The target is a bacterial carboxymethylenebutenolidase: MVSFHGLLHSPENVSVVKPIRTKILALHGYEDPMVPVSQVTAFENEMTNAHADWQVHVYGNTKHAFTNPQANDPNLGTVYNNVADKRSWVTMKSFFEEIFKT

The starting binder is a nanobody: QVQLVESGGGLVQPGGSLRLSCAASGFTFSYYMMNWYRQVPGQGLEWVTSISPSGREAYADSVKGRFTVSRDNPKSTVSLQMNSLKPEDTGVYYCMAMSHDYPGYEHWGQGTQVTVSS

This is the structural model for those sequences.
Amino acid sequence: MVSFHGLLHSPENVSVVKPIRTKILALHGYEDPMVPVSQVTAFENEMTNAHADWQVHVYGNTKHAFTNPQANDPNLGTVYNNVADKRSWVTMKSFFEEIFKT
Amino acid sequence: QVQLVESGGGLVQPGGSLRLSCAASGFTFSYYMMNWYRQVPGQGLEWVTSISPSGREAYADSVKGRFTVSRDNPKSTVSLQMNSLKPEDTGVYYCMAMSHDYPGYEHWGQGTQVTVSS
Repeated sequence: MVSFHGLLHSPENVSVVKPIRTKILALHGYEDPMVPVSQVTAFENEMTNAHADWQVHVYGNTKHAFTNPQANDPNLGTVYNNVADKRSWVTMKSFFEEIFKT
Repeated sequence: QVQLVESGGGLVQPGGSLRLSCAASGFTFSYYMMNWYRQVPGQGLEWVTSISPSGREAYADSVKGRFTVSRDNPKSTVSLQMNSLKPEDTGVYYCMAMSHDYPGYEHWGQGTQVTVSS
């Protein structure tokens, strides 16, 4: 499963830690003000504890909503980034080609 | 409350065309990757196509050149134009929104039946 510029915290009602059997790809903007570094680390620890096959790709100079061309609110930290949008899509396509060939 | 509602399925002859639509509500549609999956009888779910918030597309090899995904962010809809349909395309087609907040957190529609038969 893939997350573009996700908030990287568990759903509100996570009462049981259980194995995650799907492969996980998170595509994250380094300067995303909605996702502090501690939240990224917590997500990575959660995926590890759930025995998930996980990856986090981080894009420099990239904020929240970087894949949405209509995002243009620097005060909220939602800013489109064409380079990160293109790079993350290439990575997602490679990921899908891998998981759907097996 | 999140909803995805597919429509446009039906019975069509081989070589024919159908256009599926998926109406979304209850979330910020423009931030989500939208996906089409299909359930073939007796088999598991098969990924068909995905479209990014910016309109970048990806297709399974089995449908490349025949299917076209599109989205209309103002209307919160994603569509699948299916041309040159084959009996192998028969199945229940599901719209799925890939979680913006947490990988593995997905929203699924109820599905629409597509039957390709002579």

The site joins a helical face of the target, carrying D85, W89, F96 and F100, to its N-terminal segment and the loop around P69. The binder's CDR2, CDR1 residue M33 and framework residues Y37 and W47 cover the helical face, while CDR3 follows the N-terminal segment. Numbering is sequential along each chain, not by antibody convention. All structures and binding outcomes here come from computation, and none has been measured.

## Positions 53, 54 and 56

What does P53F/S54T/R56F do in CDR2? It is predicted to bind far worse, so the starting design remains the reference, our best so far. Binder S54 hydrogen-bonds to target D85, R56 forms a salt bridge with it, and P53 grazes the neighboring loop. Disturbing this cluster may be costly, but the variant cannot be reliably placed on the target.

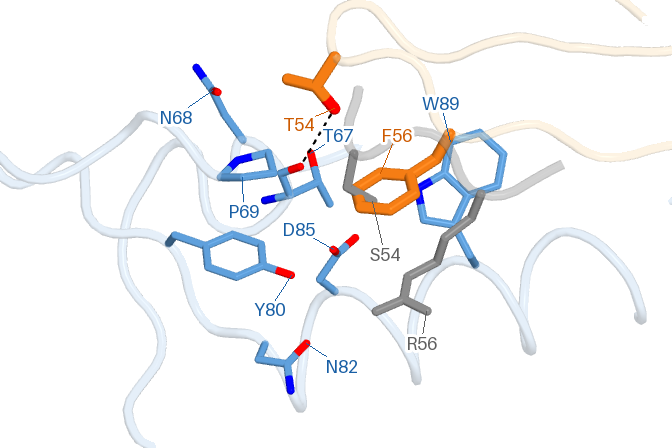
R56F and S54T near target P69, D85 and W89, with old side chains gray, new ones orange and target residues blue. Dashes in these pictures mark polar contacts in a single prediction; the discussion ignores those that don't recur across predictions.

## Positions 98, 101 and 102

How does CDR3 take M98L/D101E/Y102S? Predicted binding is about unchanged, and the reference stays. L98 retains target V2, and E101 keeps the backbone hydrogen bonds. S102 trades tyrosine's broad packing for a hydrogen bond to the target's H9 backbone, suggesting that the ring is dispensable here.

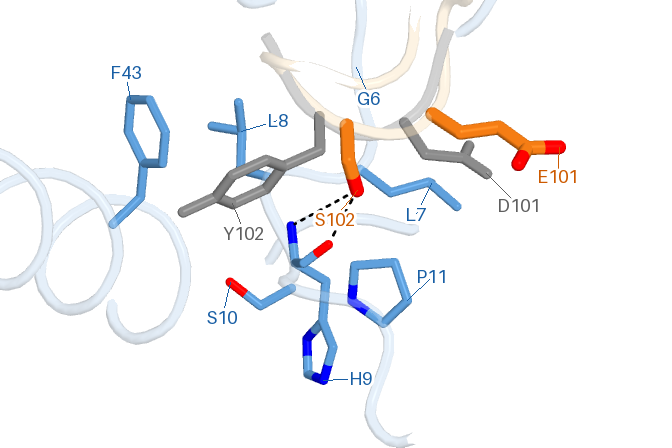
Y102S and D101E beside target L7, L8, H9 and F43.

## Positions 30, 54 and 102

What about S30R/S54Y/Y102F? This variant outperforms the reference in silico and replaces it. Y54 gives up the hydrogen bond to target D85 but spreads across T67, N68 and P69. F102 keeps its packing without the hydroxyl that bonded to target E46, and R30 in CDR1 finds no steady partner. Elsewhere, binder D61 gains a salt bridge to target K93. The wider loop coverage may help, though no substitution is isolated.

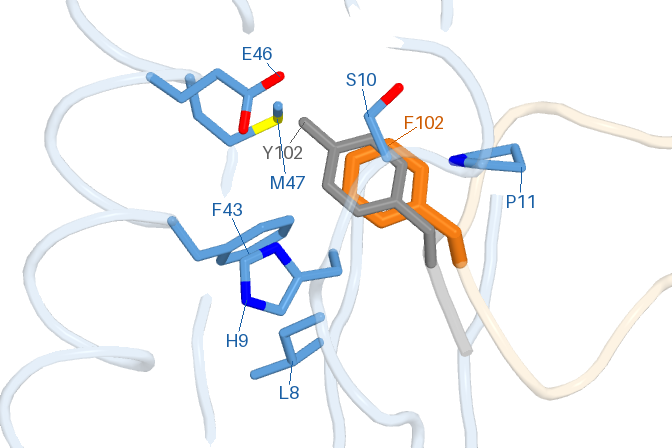
Y102F among target L8, P11, F43 and E46.

## Positions 56 and 99

Where does R56Y/S99N lead? The calculation strongly disfavors it. In the reference, R56 pairs with target D85 and rests on W89, while S99 hardly reaches target V2. Tyrosine cannot make that salt bridge, but without a dependable pose the cause stays open.

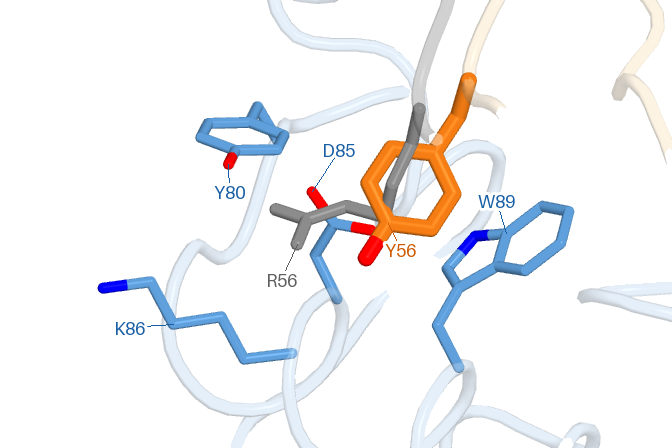
R56Y near target D85, K86 and W89.

## Positions 30, 56 and 102

And R30S/R56Y/F102Y? It too is predicted to bind far worse, with no trustworthy placement. Two substitutions merely restore starting residues, so suspicion falls on losing R56's pairing with target D85, at least in this sequence background.

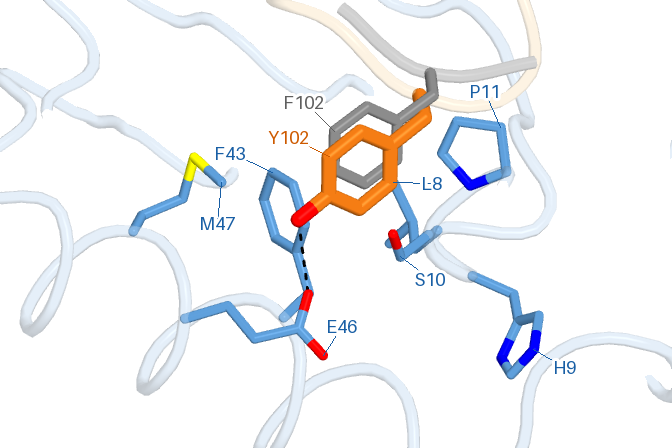
F102Y beside target L8, F43, E46 and M47.

## Positions 102 and 104

Does F102Y/G104A shift the balance? It comes out roughly level in silico and is not kept. Y102 regains the hydrogen bond to target E46, and A104, like the glycine, only brushes the target. That bond apparently adds little, perhaps because water serves equally well as a partner.

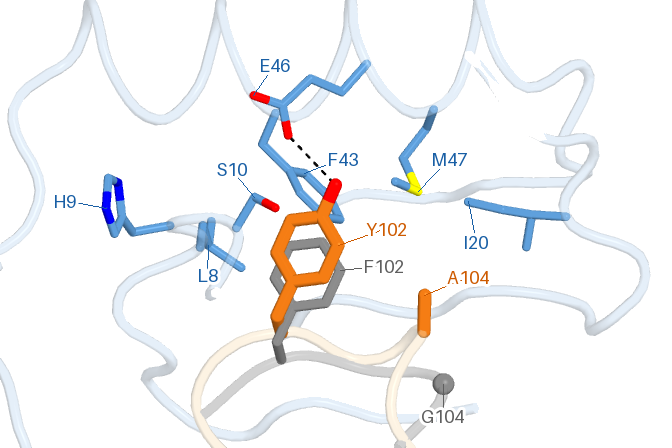
F102Y and G104A with target L8, I20, F43 and E46.

## Positions 52, 54 and 102

What follows from S52A/Y54N/F102L? It underperforms badly in silico and has no reliable bound arrangement. Each substitution alters a packing residue: S52 against target W89, Y54 against the P69 loop, and F102 against L8 and F43. Lost surface contact is plausible, but the blame cannot be divided.

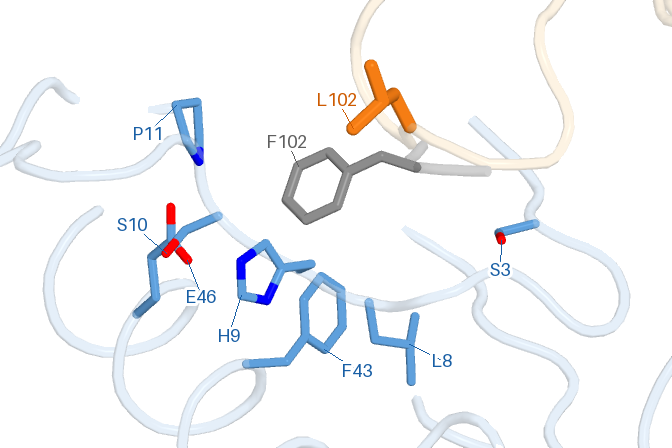
F102L near target L8, P11 and F43.

## Positions 52, 56 and 101

How does S52T/R56K/D101S fare? It is predicted to diminish binding sharply. Lysine keeps the charge that faced target D85 but lacks arginine's flat guanidinium group, and threonine adds bulk beside target W89. D101 binds target L7 through its backbone, which serine could also do. The CDR2 changes therefore seem likelier causes, though no credible pose confirms this.

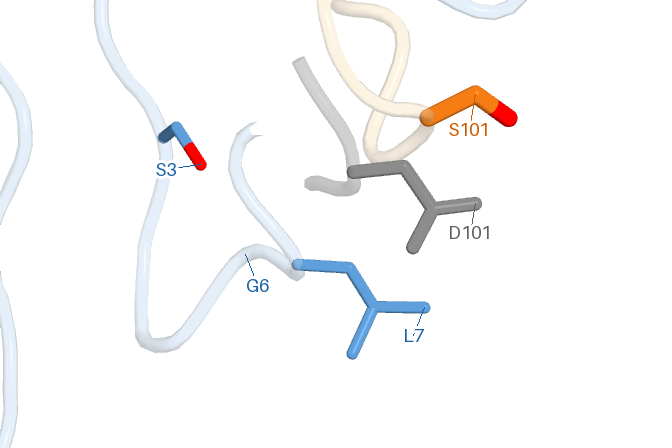
D101S near target S3, G6 and L7, with the variant laid onto the reference pose.

## Positions 54, 104 and 105

What would you expect of Y54R/G104S/Y105L? It is heavily disfavored by the calculation. It removes the rings lying on target P69 and P11, along with a flexible glycine that scarcely meets the target. The variant's position is too uncertain to show which loss matters.

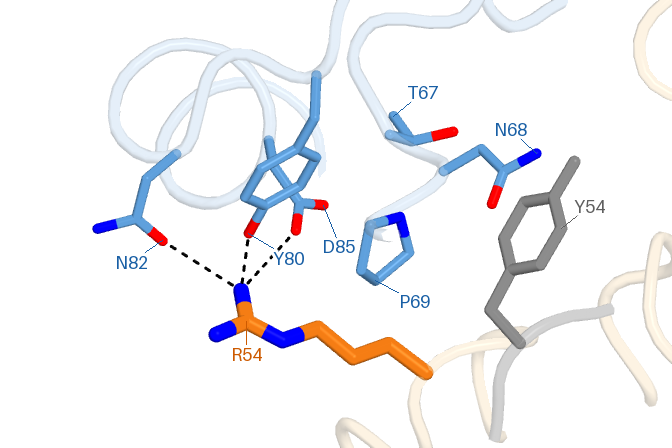
Y54R beside target T67, N68, P69 and D85.

## Positions 33, 54 and 56

What happens with M33Q/Y54A/R56Y? It is predicted to bind better and becomes the reference. The pose shifts, and Y56 lies against target D85, K86 and W89 in place of the salt bridge. A54 keeps only target P69, and Q33 only W89. Binder S50 now meets W89 too, while F102 loses nearly all its packing.

Both earlier R56Y variants retained Y54. A small residue at 54 may give tyrosine room to settle, although M33Q could also contribute. A substitution has to be judged together with its neighbors.

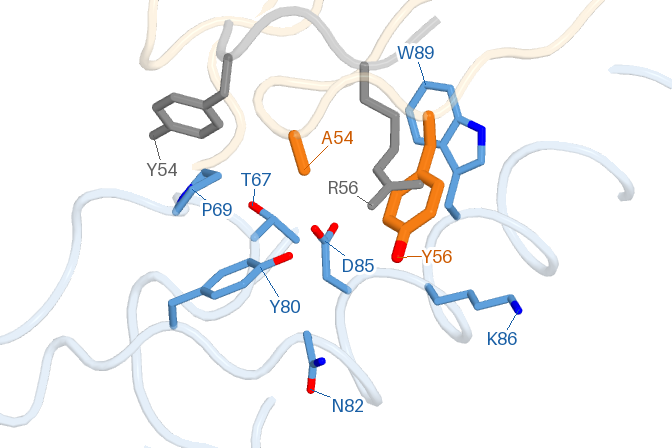
R56Y and Y54A near target P69, D85, K86 and W89.

## Positions 50 and 56

How does S50N/Y56M compare? It is predicted to bind much worse. N50 still touches target W89, and M56 still reaches D85, K86 and W89, so the contacts do not explain the drop. A flexible methionine may fit this surface less well than a flat ring, or asparagine may crowd it.

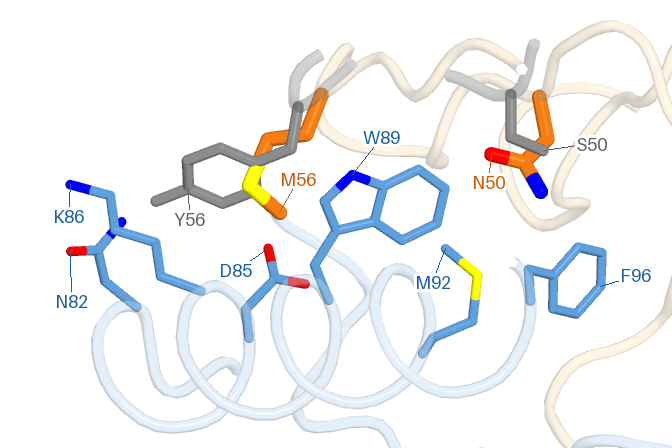
Y56M and S50N beside target D85, K86 and W89.

## Positions 56, 59 and 103

What comes of Y56S/Y59S/P103I? The variant underperforms by a wide margin in silico. S56 retains target W89 but loses D85 and K86, and binder K64 loses its salt bridge to target E97. S59 stays peripheral, while I103 adds target F43. The lost helix contacts may outweigh that addition.

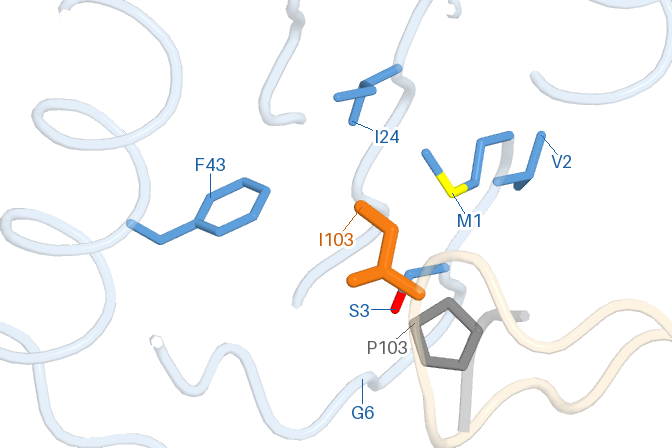
P103I near target M1, S3 and F43.

## Positions 31 and 101

Which way does Y31F/D101L go? It is predicted to diminish binding, though less severely. F31 rests on target N68 just as tyrosine does. L101 exchanges a hydrogen bond to target H5 for packing against H64, suggesting that these histidines prefer a polar partner in this pose.

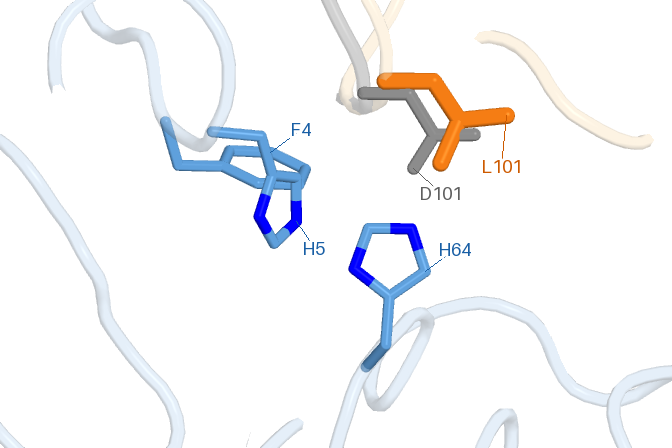
D101L with target F4, H5 and H64.

## Positions 58, 101 and 102

What is the effect of A58W/D101H/F102W? The calculation strongly disfavors it and finds no convincing pose. A58 sits against target W89 and K93, where tryptophan may not fit. The variant also replaces the aspartate bonded to target H5 and enlarges F102, which only skims target L7, so crowding at 58 is just one candidate.

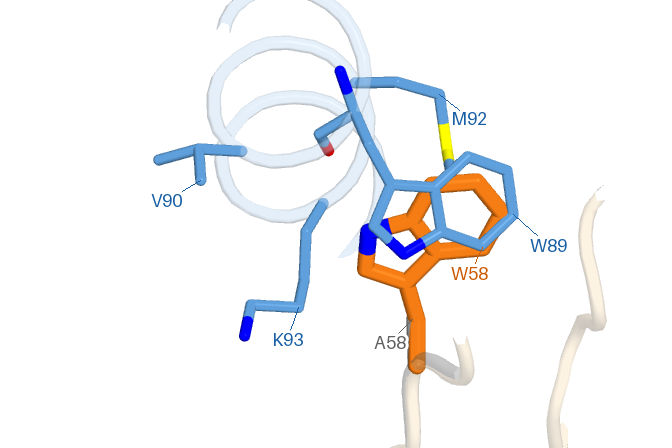
A58W near target W89 and K93, with the variant superimposed on the reference pose.

## Positions 30 and 105

What does R30S/Y105D bring? It is predicted to boost binding and is carried forward. S30 hydrogen-bonds to target Q70, where arginine only packed, while binder Y37 loses contact with target F100. Neither residue at 105 has a steady target partner. The new bond or the more negative charge may help, but their effects are not separated.

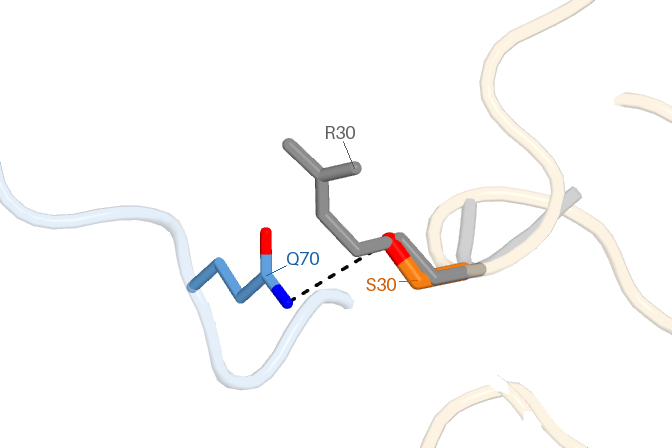
R30S beside target Q70.

## Positions 50, 51 and 54

How does CDR2 respond to S50G/I51L/A54L? Predicted binding is far worse, and the reference stands. Glycine removes a side chain touching target W89, I51 hardly contacts the target, and leucine at 54 adds bulk by target P69. Crowding beside binder Y56 is possible, but the variant has no dependable pose to show it.

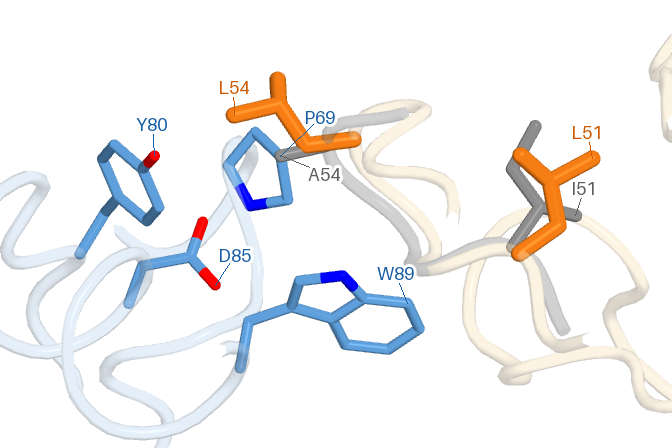
A54L and I51L near target P69, Y80, D85 and W89.

## What the target wants

The best design carries M33Q/S54A/R56Y/Y102F/Y105D and is predicted to bind far better than the start, with moderate confidence in its modelled interface: QVQLVESGGGLVQPGGSLRLSCAASGFTFSYYQMNWYRQVPGQGLEWVTSISPAGYEAYADSVKGRFTVSRDNPKSTVSLQMNSLKPEDTGVYYCMAMSHDFPGDEHWGQGTQVTVSS

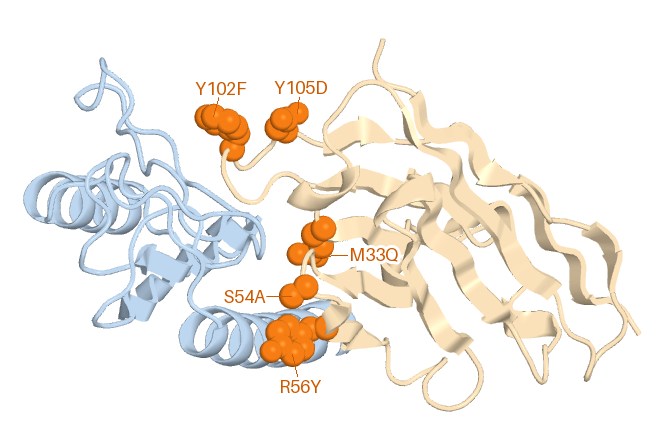
The final complex, with the target pale blue, the binder pale orange and side chains that differ from the start as orange spheres.

The predictions favor a binder that surrounds target W89, here with Q33, compact side chains at 50, 52 and 58, and a backbone hydrogen bond from E57. Framework W47 covers target F96 and F100, and K64 pairs with target E97. Binder positions 54 and 56 seem best chosen together: tyrosine with arginine or, better still alongside Q33, alanine with tyrosine.

At the edges, the favored design offers polar partners: S30 for target Q70, H100 for target T67, and D101 for target H5 and H64. Binder Y31 and P103 add packing, whereas a ring at 102 appears less important. The predictions caution against methionine or serine in place of Y56, bulk at 58, large residues at 54 beside Y56, and leucine at 101, though each warning comes from a variant with several substitutions.